An arginine on one strand of the target, a NIPSNAP domain-containing protein from unclassified Candidatus Bathyarchaeota, marks a site where strands and helices present a mixture of charged and hydrophobic side chains. The binder is an antibody Fv.

Target sequence: MIYLVIIEKLTPQGRKDFKKVLEWQKRFDEWLMSHGATWKSVRHFVAEVGEPAYETWLEYPNYTAIDEDEERSKKFAQDPEFLELISPMGEWFQRVNSRIVKEI

Starting binder: VH: QVQLQQSGPELVKPGVSVKISCKASGYTLTRYFMYWVKQRPGQGLEWIGWIFPKNGKTKYNEKFKGKATLTADTSSSTASMQLSSLTSEDSAVYFCARWAEAGMDYWGQGTSVTVSS VL: DIVLTQSPASLAVSLGQRATISCRASESLLSRFYNVYNWYQQKPGQPPKLLIYRADNLASGIPARFSGSGSRTDFTLTINPVEADDVATYYCQQSDFAWSTFGSGTKLEIK

The two are predicted to dock like this:
């Protein structure tokens, strides 16, 4: 199994709105699942100790599934519902980094 | 066809604010993100931020937080950027550009801002 | 922050020859659903013009002598053959909606 790991920070506004962020995250994950997401699972974590982080772990069976997910997502750029859905991310999150990891 | 018409050049003194407008025609403003880009004379492109006009949500490059404020007025099909507390570092050409599908496919003509003492 | 490094900063190419411009990201921008890697052309006194979107797709109205390739952190714009109208500065861009950055630019001249 391979994992796409996205590491972000919550902005001050995202921390104030954290309840809304969690509600949004559920809607976002469900929307992607209903629109053909190729990941097998998605998990979200907040750092309890250490550097503040909001992590998203997407589980894929292989690199082909990641490429298919990217190709599928091209259609979302034309979908007004999707654009409205992602628009709050700008005020809540600041990107830190991302990586692909393999379970050993 | 799709056009983004920006307001005219600005010559201003340090410490004031300026508001640049970007009027959209030939498409529905609320269906696309609007990006703003800075270009200093003889230099490259620098992303300022974006706005989603349908709901007013924004994202700023950290460098421009506190400097730029993005707004949109859907009734007039106009996106705007206010630049505050101007210094000589803010002298540049500023562009609005529509983000469609995967890129900035239509750009405004640019608005020159010159900050002089 | 992600930095896009273009090389070369400038190049001079004879008419009819091939020009190759590289763009390298300081890290891979892997998104939950959507990453884009674009190329723009800018002539003096004009706004940028979209040439290539999503690494290798030719934008509407752009001649087929422009092409793009690459993946993850390494991207290339190729102009073949170079024509006089191609004198401009070229910029790469990487974006995933929450993050956008432009490369440093490459100035193309005819020698």
């Amino acid at each position: 199994m391979i994992y796409l790991v996205i590491i972000e920070k919550l902005t001050p506004q995202g921390r104030k709105d954290f309840k809304k962020v969690l509600e949004w995250q559920k809607r976002f994950d469900e929307w992607l699942m209903s629109h053909g997401a190729t990941w097998k699972s998605v998990r979200h974590f907040v750092a309890e100790v250490g550097e503040p982080a909001y992590e998203t772990w997407l589980e894929y069976p292989n690199y082909t599934a990641i490429d298919e997910d990217e190709e599928r997502s091209k259609k979302f750029a034309q979908d007004p519902e999707f654009l409205e859905l992602i628009s709050p991310m700008g005020e809540w999150f600041q990107r830190v980094n991302s990586r692909i990891v393999k379970e050993i | 066809q799709v056009q983004l018409q920006q307001s005219g050049p600005e010559l201003v003194k340090p410490g004031v604010s300026v508001k640049i407008s970007c009027k959209a025609s030939g498409y529905t403003l609320t269906r696309y993100f609007m990006y703003w880009v800075k270009q200093r004379p003889g230099q490259g492109l620098e992303w300022i931020g974006w706005i989603f006009p349908k709901n007013g949500k924004t994202k700023y490059n950290e460098k421009f937080k506190g400097k730029a404020t993005l707004t949109a007025d859907t009734s007039s099909s106009t996106a705007s950027m206010q630049l505050s507390s101007l210094t000589s570092e803010d002298s540049a050409v500023y562009f609005c550009a529509r983000w469609a599908e995967a890129g900035m496919d239509y750009w405004g003509q640019g608005t020159s801002v010159t900050v002089s003492s | 922050d992600i930095v896009l490094t273009q090389s070369p900063a400038s190049l001079a190419v004879s008419l009819g020859q091939r020009a190759t411009i590289s763009c390298r990201a300081s890290e891979s921008l892997l998104s939950r659903f959507y990453n884009v890697y674009n190329w723009y052309q800018q002539k003096p006194g004009q706004p940028p013009k979209l040439l290539i979107y999503r690494a290798d797709n030719l934008a509407s109205g752009i001649p087929a002598r422009f092409s793009g390739s690459g993946s993850r952190t390494d991207f290339t714009l190729t102009i073949n053959p170079v024509e006089a109208d191609d004198v401009a500065t070229y910029y790469c861009q990487q974006s995933d909606f929450a993050w956008s950055t432009f490369g440093s630019g490459t100035k193309l001249e005819i020698k």

That arginine is R95. Target residues carry no prefix, while H: and L: mark the binder's heavy and light chains, each numbered sequentially. At the start, the heavy chain mainly covers the helical stretch from L83 to E91, and the light chain reaches the strands and the helix around S73.

All structures and binding changes here are computed predictions, and none is measured. Each variant is compared with the parent sequence, the best design up to that point.

## L:L29P + L:L30I

In CDR-L1, L:L29 only grazes R95, while L:L30 lies against L4, R99 and I100 and has backbone hydrogen bonds to R95 and S98. The predicted effect is neutral for binding, and the parent sequence stays.

Proline still grazes R95. Isoleucine keeps only the contact with S98, and L:R32 newly meets M89. The modelled loop seems to tolerate some rearrangement here.

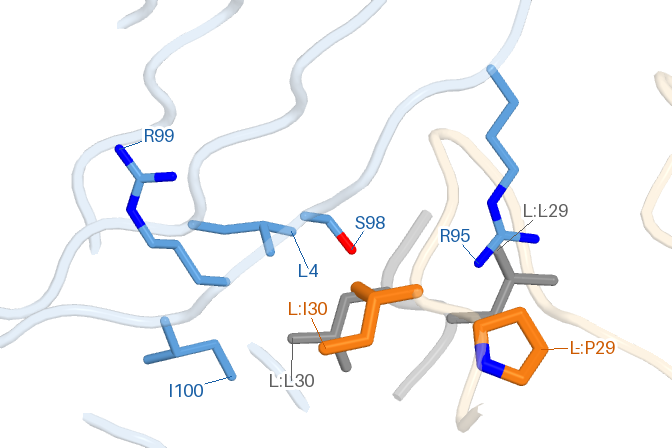
L:L29P + L:L30I near L4, R95, S98 and I100, with old side chains gray, new ones orange and target residues blue. Throughout, dashed lines are the polar contacts of just the one model drawn; only those that persist from model to model count as bonds in the text.

## H:F33L + L:F97S

H:F33 in CDR-H1 covers L83, I86 and S87, and L:F97 in CDR-L3 also meets I86. Given these mutations, the binder is expected to bind the target worse, so neither is kept.

The model cannot place this variant reliably. Removing both rings around I86 probably costs hydrophobic burial, though their shares cannot be separated.

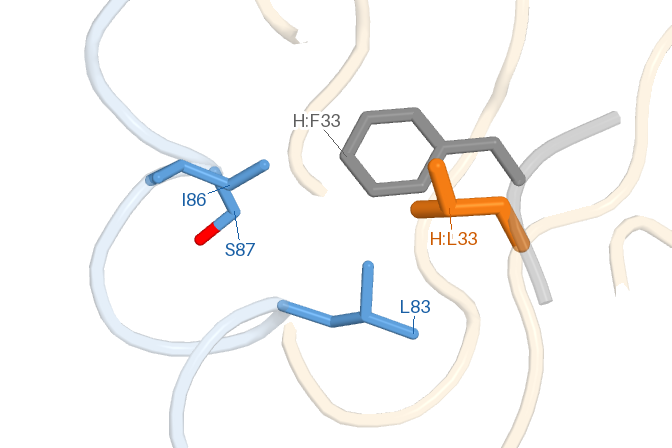
H:F33L beside L83, I86 and S87.

## L:D96E + L:F97S

L:D96 in CDR-L3 forms a salt bridge with R95, and its neighbour L:F97 rests on I86. If you make these mutations, predicted binding goes down, and the parent sequence stands.

No dependable structure emerges. Glutamate keeps the charge but reaches farther, which may disturb the bridge. L:F97S, shared with the previous variant, could also explain the loss alone.

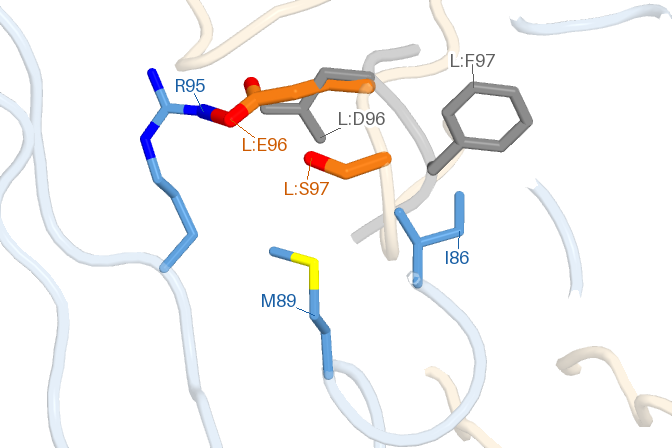
L:D96E + L:F97S with I86, M89 and R95.

## H:N55H + L:D96H

H:N55 in CDR-H2 hydrogen-bonds to S87, and L:D96 pairs with R95. The computed effect of histidine at both is strongly unfavorable for binding, and the pair is dropped.

The new contacts are uncertain. Histidine offers R95 no negative charge, and its ring may not reproduce asparagine's bond to S87.

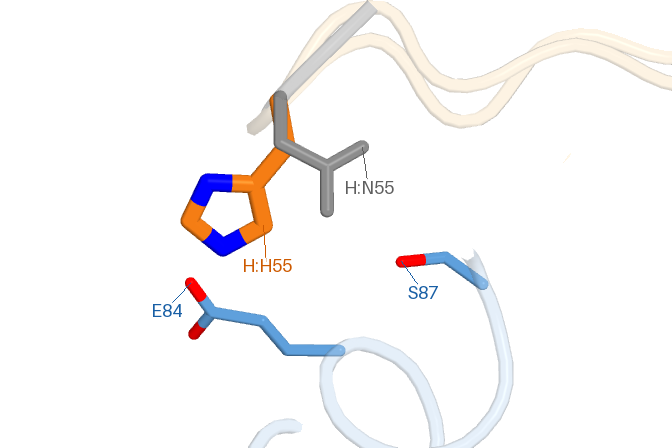
H:N55H near E84 and S87, overlaid on the parent's pose.

## H:E101D + L:L30I

H:E101 in CDR-H3 leans on the loop residue Q78, while L:L30 lies along the strands at L4, R99 and I100. With these mutations, the binder is predicted to bind about as before, so the parent sequence is retained.

Aspartate stays against Q78 and adds a hydrogen bond to it. Isoleucine keeps L4, I100 and the backbone bond to S98, and L:R32 again reaches M89. Both neutral results with L:L30I suggest that a similar aliphatic side chain serves here.

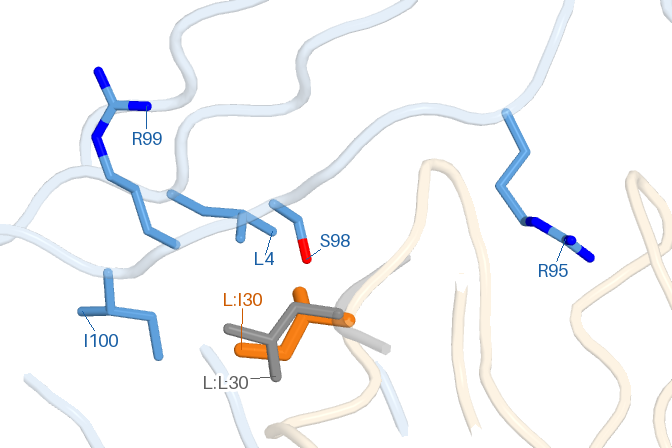
L:L30I among L4, R95, S98, R99 and I100.

## H:F33S + L:L29F

H:F33 sits over L83, I86 and S87, whereas L:L29 hardly reaches R95. Make these mutations and modelled binding falls, so neither carries forward.

The binding geometry is unresolved. Serine probably leaves the hydrophobic patch uncovered, and a ring at the marginal L:29 position does not appear to compensate.

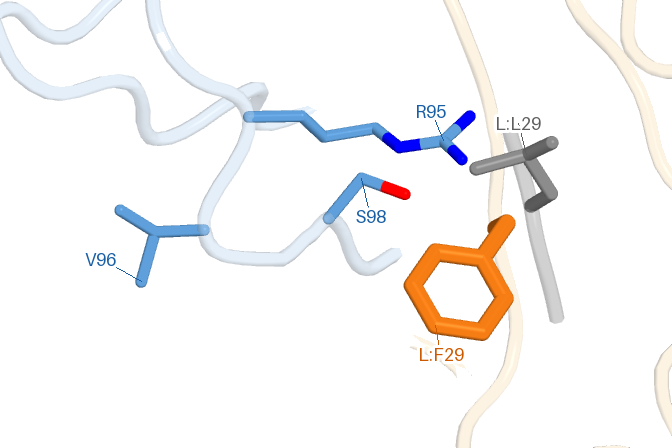
L:L29F near R95, V96 and S98.

## L:F33M + L:F97M

L:F33 in CDR-L1 contacts F28 and F82 and has a backbone hydrogen bond to S73, while L:F97 touches I86. The predicted effect is unfavorable for binding, leaving the parent sequence in place.

The model gives no trustworthy contacts. Methionine is hydrophobic but flexible, so the loss suggests that at least one of these positions benefits from a flat, rigid ring.

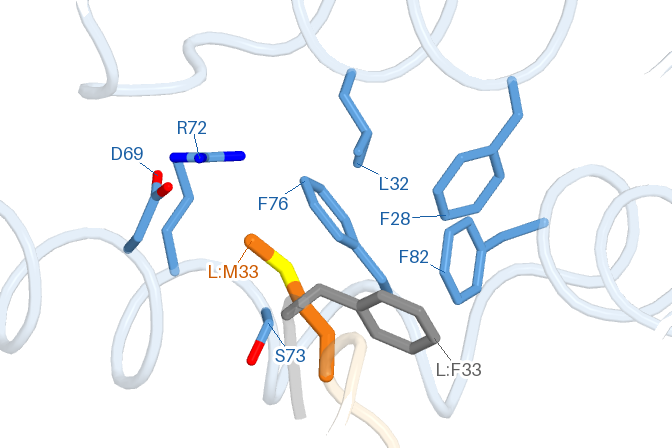
L:F33M with F28, S73, F76 and F82.

## H:F33H + L:S28G

H:F33 covers L83, I86 and S87, and L:S28 in CDR-L1 has a backbone hydrogen bond to S98. If the binder is given this pair, it is expected to bind worse, and the pair is set aside.

Its placement is uncertain. Histidine may be too polar for L83 and I86, consistent with the losses accompanying the smaller leucine and serine. Glycine can still make a backbone bond but may loosen the loop.

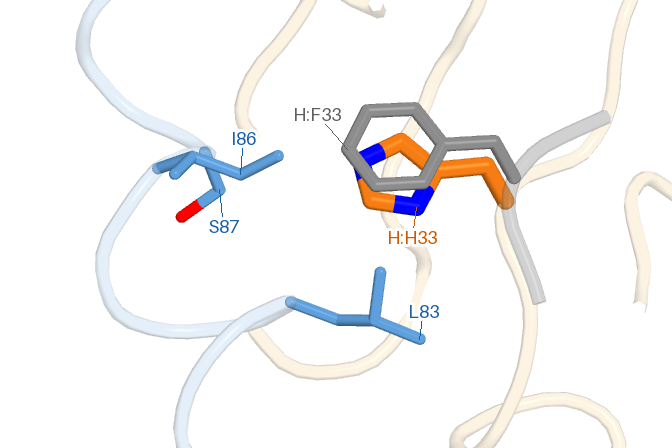
H:F33H beside L83, I86 and S87.

## H:R31L + H:E101R

H:R31 in CDR-H1 just brushes L83, and H:E101 rests against Q78. If you make these mutations, computed binding drops, and the parent sequence is unchanged.

There is no reliable structure to explain why. Arginine both reverses the charge and lengthens the side chain at H:101, but either mutation could be responsible.

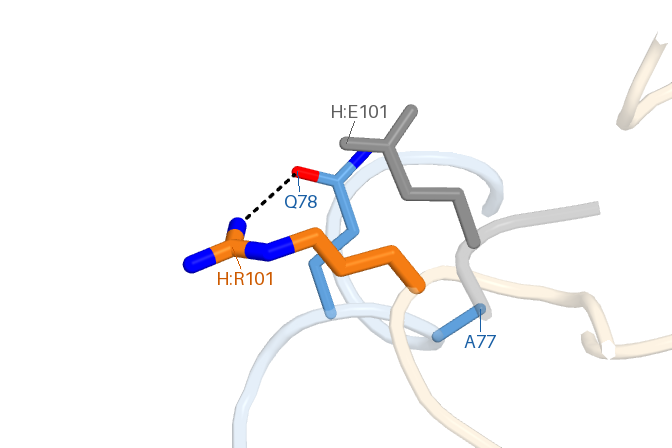
H:E101R near A77 and Q78.

## H:K57R + L:L29K

H:K57 in CDR-H2 runs along S87 and P88 and forms a salt bridge with E91, while L:L29 sits at the fringe of R95. The modelled effect is strongly unfavorable for binding, and both mutations are discarded.

The complex cannot be modelled with confidence. Lysine near R95 may be repelled, and arginine may fit E91 differently despite keeping the charge, but the size of the loss is unexplained.

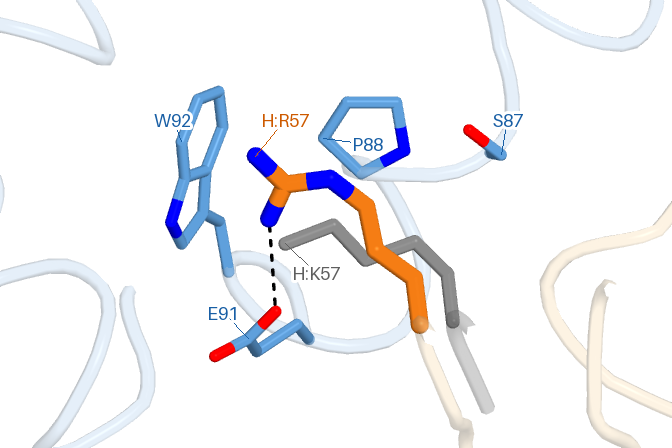
H:K57R with S87, P88, E91 and W92.

## H:F52Q + H:E101W

H:F52 in CDR-H2 lies across L83, E84 and S87, and H:E101 meets Q78. Given these mutations, the binder is predicted to bind far worse, so the parent sequence remains.

No clear binding mode is found. Glutamine gives up a broad nonpolar face against the helix, and tryptophan may be too bulky beside Q78.

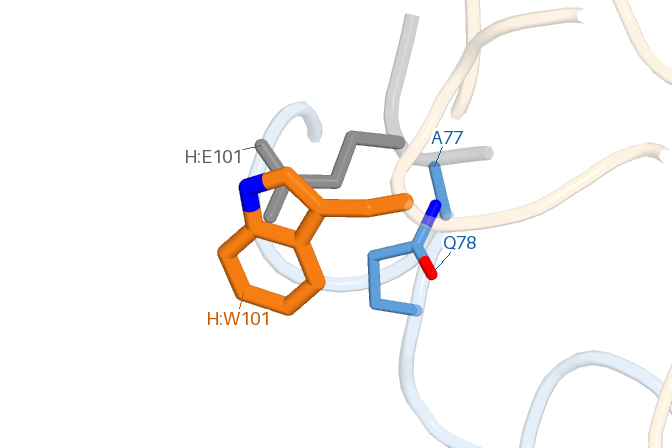
H:E101W beside A77 and Q78.

## H:R31N + L:F97Y

H:R31 makes only glancing contact with L83, and L:F97 rests on I86. Make this pair of mutations and predicted binding goes up. The variant becomes the parent sequence.

Asparagine settles against P80, and tyrosine contacts M89 in place of I86. Elsewhere, H:W50 leaves S87 and H:K59 loses its hydrogen bond to the F93 backbone. Unlike serine or methionine, tyrosine preserves the ring at L:97, which may suit this nonpolar surface, though the gain cannot be assigned to either mutation.

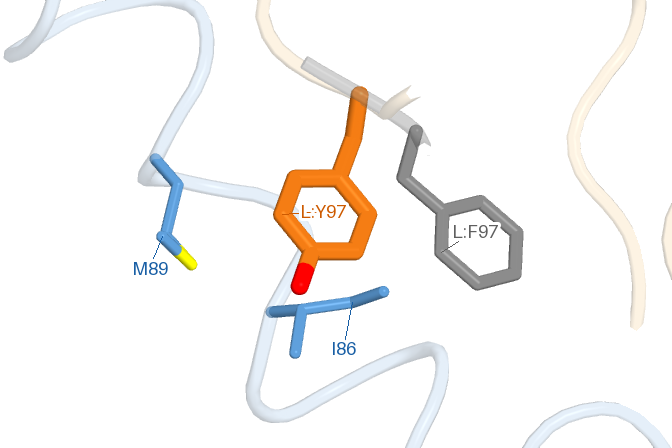
L:F97Y with I86 and M89.

## L:D96W + L:A98G

In CDR-L3, L:D96 holds the salt bridge to R95, while L:A98 lightly touches F93 and R95. The expected effect is strongly unfavorable for binding, and neither mutation is kept.

The model leaves the interface in doubt. Tryptophan removes the charge partner of R95 and adds bulk, and glycine may make the loop less ordered.

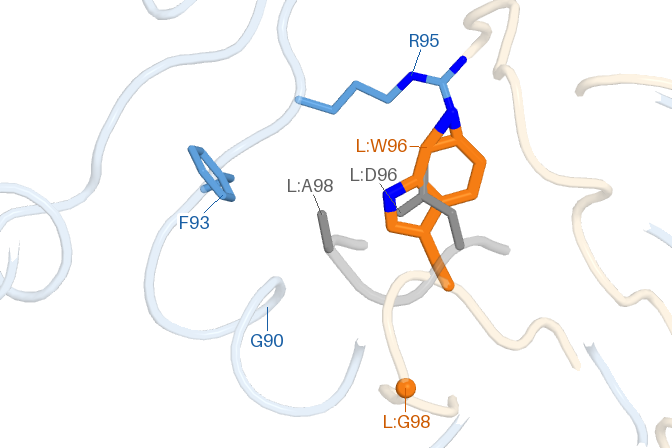
L:D96W + L:A98G near G90, F93 and R95.

## H:N31D + L:L30N

H:N31 touches P80, and L:L30 lies against L4, R99 and I100, with backbone bonds to R95 and S98. With these mutations, the binder is expected to bind worse, so the parent sequence holds.

Aspartate keeps the P80 contact. Asparagine retains L4 and the S98 bond but loses R99, I100 and the R95 bond, although L:L29 moves against R95. Since isoleucine is tolerated even with some contacts lost, polarity at L:30 is a plausible cost. The new charge at H:31 may also contribute.

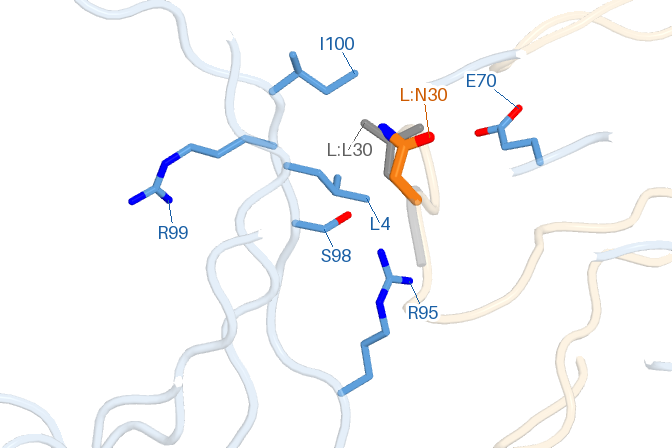
L:L30N among L4, R95, S98, R99 and I100.

## H:K57Y + L:R32F

H:K57 contacts S87 and P88 and pairs with E91. L:R32 in CDR-L1 touches I6, forms a salt bridge with E8 and hydrogen-bonds to Q25. If you make these mutations, predicted binding rises sharply, and this becomes the parent sequence.

Tyrosine spreads over S87, P88, E91 and W92, while phenylalanine meets L4 and D69. H:T58 gains hydrogen bonds to E91, L:L29 closes on R95, and H:W50 loses G90. The gain comes despite losing both salt bridges, perhaps because the rings bury surface without the cost of stripping water from a charge. Their separate contributions are unknown.

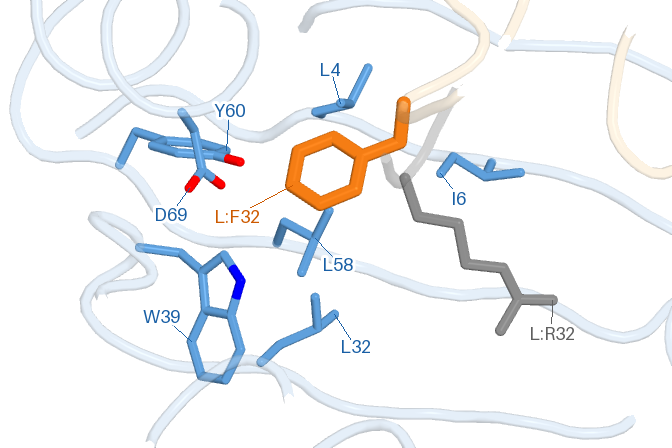
L:R32F with L4, I6, W39 and D69.

## H:F52G + L:D96A

H:F52 covers L83, E84 and S87, and L:D96 pairs with R95. The computed effect is strongly unfavorable for binding, so the parent sequence is kept.

The variant has no credible modelled placement. Both side chains are cut back, presumably weakening the hold on helix and strand together, in line with earlier losses involving these positions.

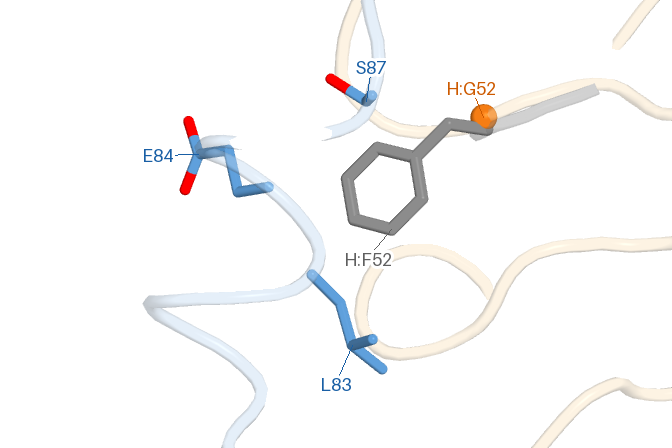
H:F52G beside L83, E84 and S87, overlaid on the parent's pose.

## H:E101L + L:F33Y

H:E101 rests on Q78, and in this parent L:F33 contacts F28 and S73. Given these mutations, the binder is predicted to bind better, and both are carried forward.

Leucine lies against A77, F82 and L83, with a backbone-to-backbone hydrogen bond to A77. Tyrosine contacts the target's L32, D69, S73 and F76 and hydrogen-bonds to W39, D69 and R72. H:W99 gains I86 and H:A100 gains Q78 and L83, while H:Y57 loses W92 and H:T58 loses its bonds to E91.

Leucine may fit a nonpolar patch that acidic side chains leave unused and that arginine or tryptophan would crowd. Tyrosine keeps the ring that methionine lacks and adds a hydroxyl for polar neighbours. Either or both could drive the gain.

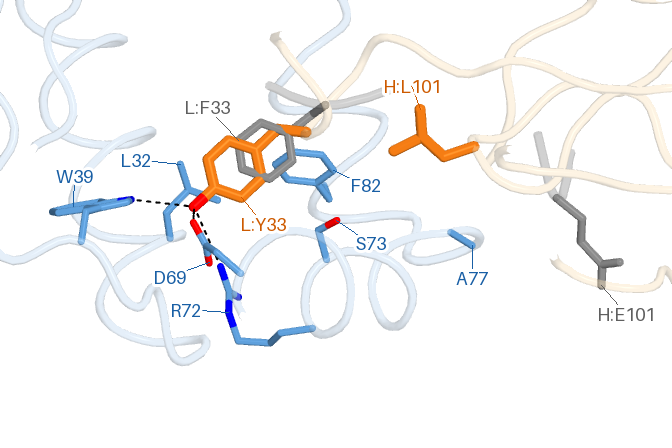
H:E101L + L:F33Y with W39, D69, R72, A77 and F82.

## What the target wants

The best design carries H:R31N + H:K57Y + H:E101L + L:R32F + L:F33Y + L:F97Y. It is predicted to bind far better than the starting binder, and its interface is modelled with confidence.

Final binder: VH: QVQLQQSGPELVKPGVSVKISCKASGYTLTNYFMYWVKQRPGQGLEWIGWIFPKNGYTKYNEKFKGKATLTADTSSSTASMQLSSLTSEDSAVYFCARWALAGMDYWGQGTSVTVSS VL: DIVLTQSPASLAVSLGQRATISCRASESLLSFYYNVYNWYQQKPGQPPKLLIYRADNLASGIPARFSGSGSRTDFTLTINPVEADDVATYYCQQSDYAWSTFGSGTKLEIK

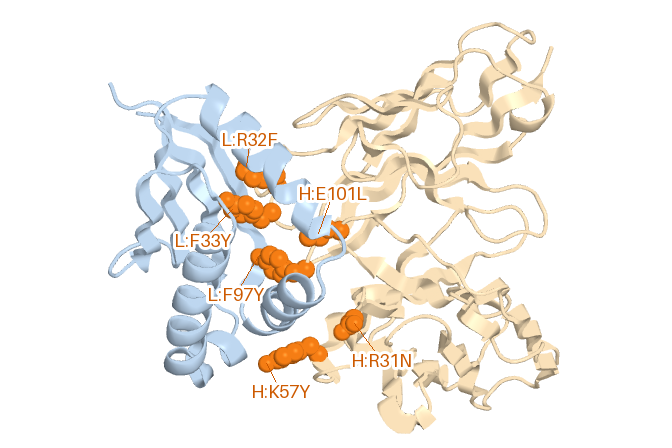
The final complex, with the target pale blue, the binder pale orange and side chains that differ from the start as orange spheres.

Every variant changes two residues, so preferences at single positions are inferences. On the helix bearing L83, I86 and S87, the predictions favor phenylalanine at H:33 and H:52, flanked by tyrosine at H:57 over P88 and E91 and a medium-sized hydrophobic residue at H:101 near F82. H:N31 meets P80, while H:K54 and H:N55 supply polar partners for E84 and S87.

On the strands, they favor aspartate at L:96 opposite R95 and an aliphatic residue at L:30, with its backbone bonded to S98. They also favor phenylalanine at L:32 near L4, and tyrosine where a ring can both bury surface and hydrogen-bond. In the final model, L:Y33 does this near W39 and D69, and L:Y34 and L:Y97 both contact M89 and bond to E8.

The predictions weigh against replacing L:D96, trading the rings at H:33, H:52, L:33 or L:97 for smaller or more flexible side chains, and making L:30 polar. More tentatively, they disfavor lysine at L:29, arginine at H:57, and arginine or tryptophan at H:101. Overall, they favor broad aromatic and aliphatic coverage of the site with the salt bridge to R95 intact.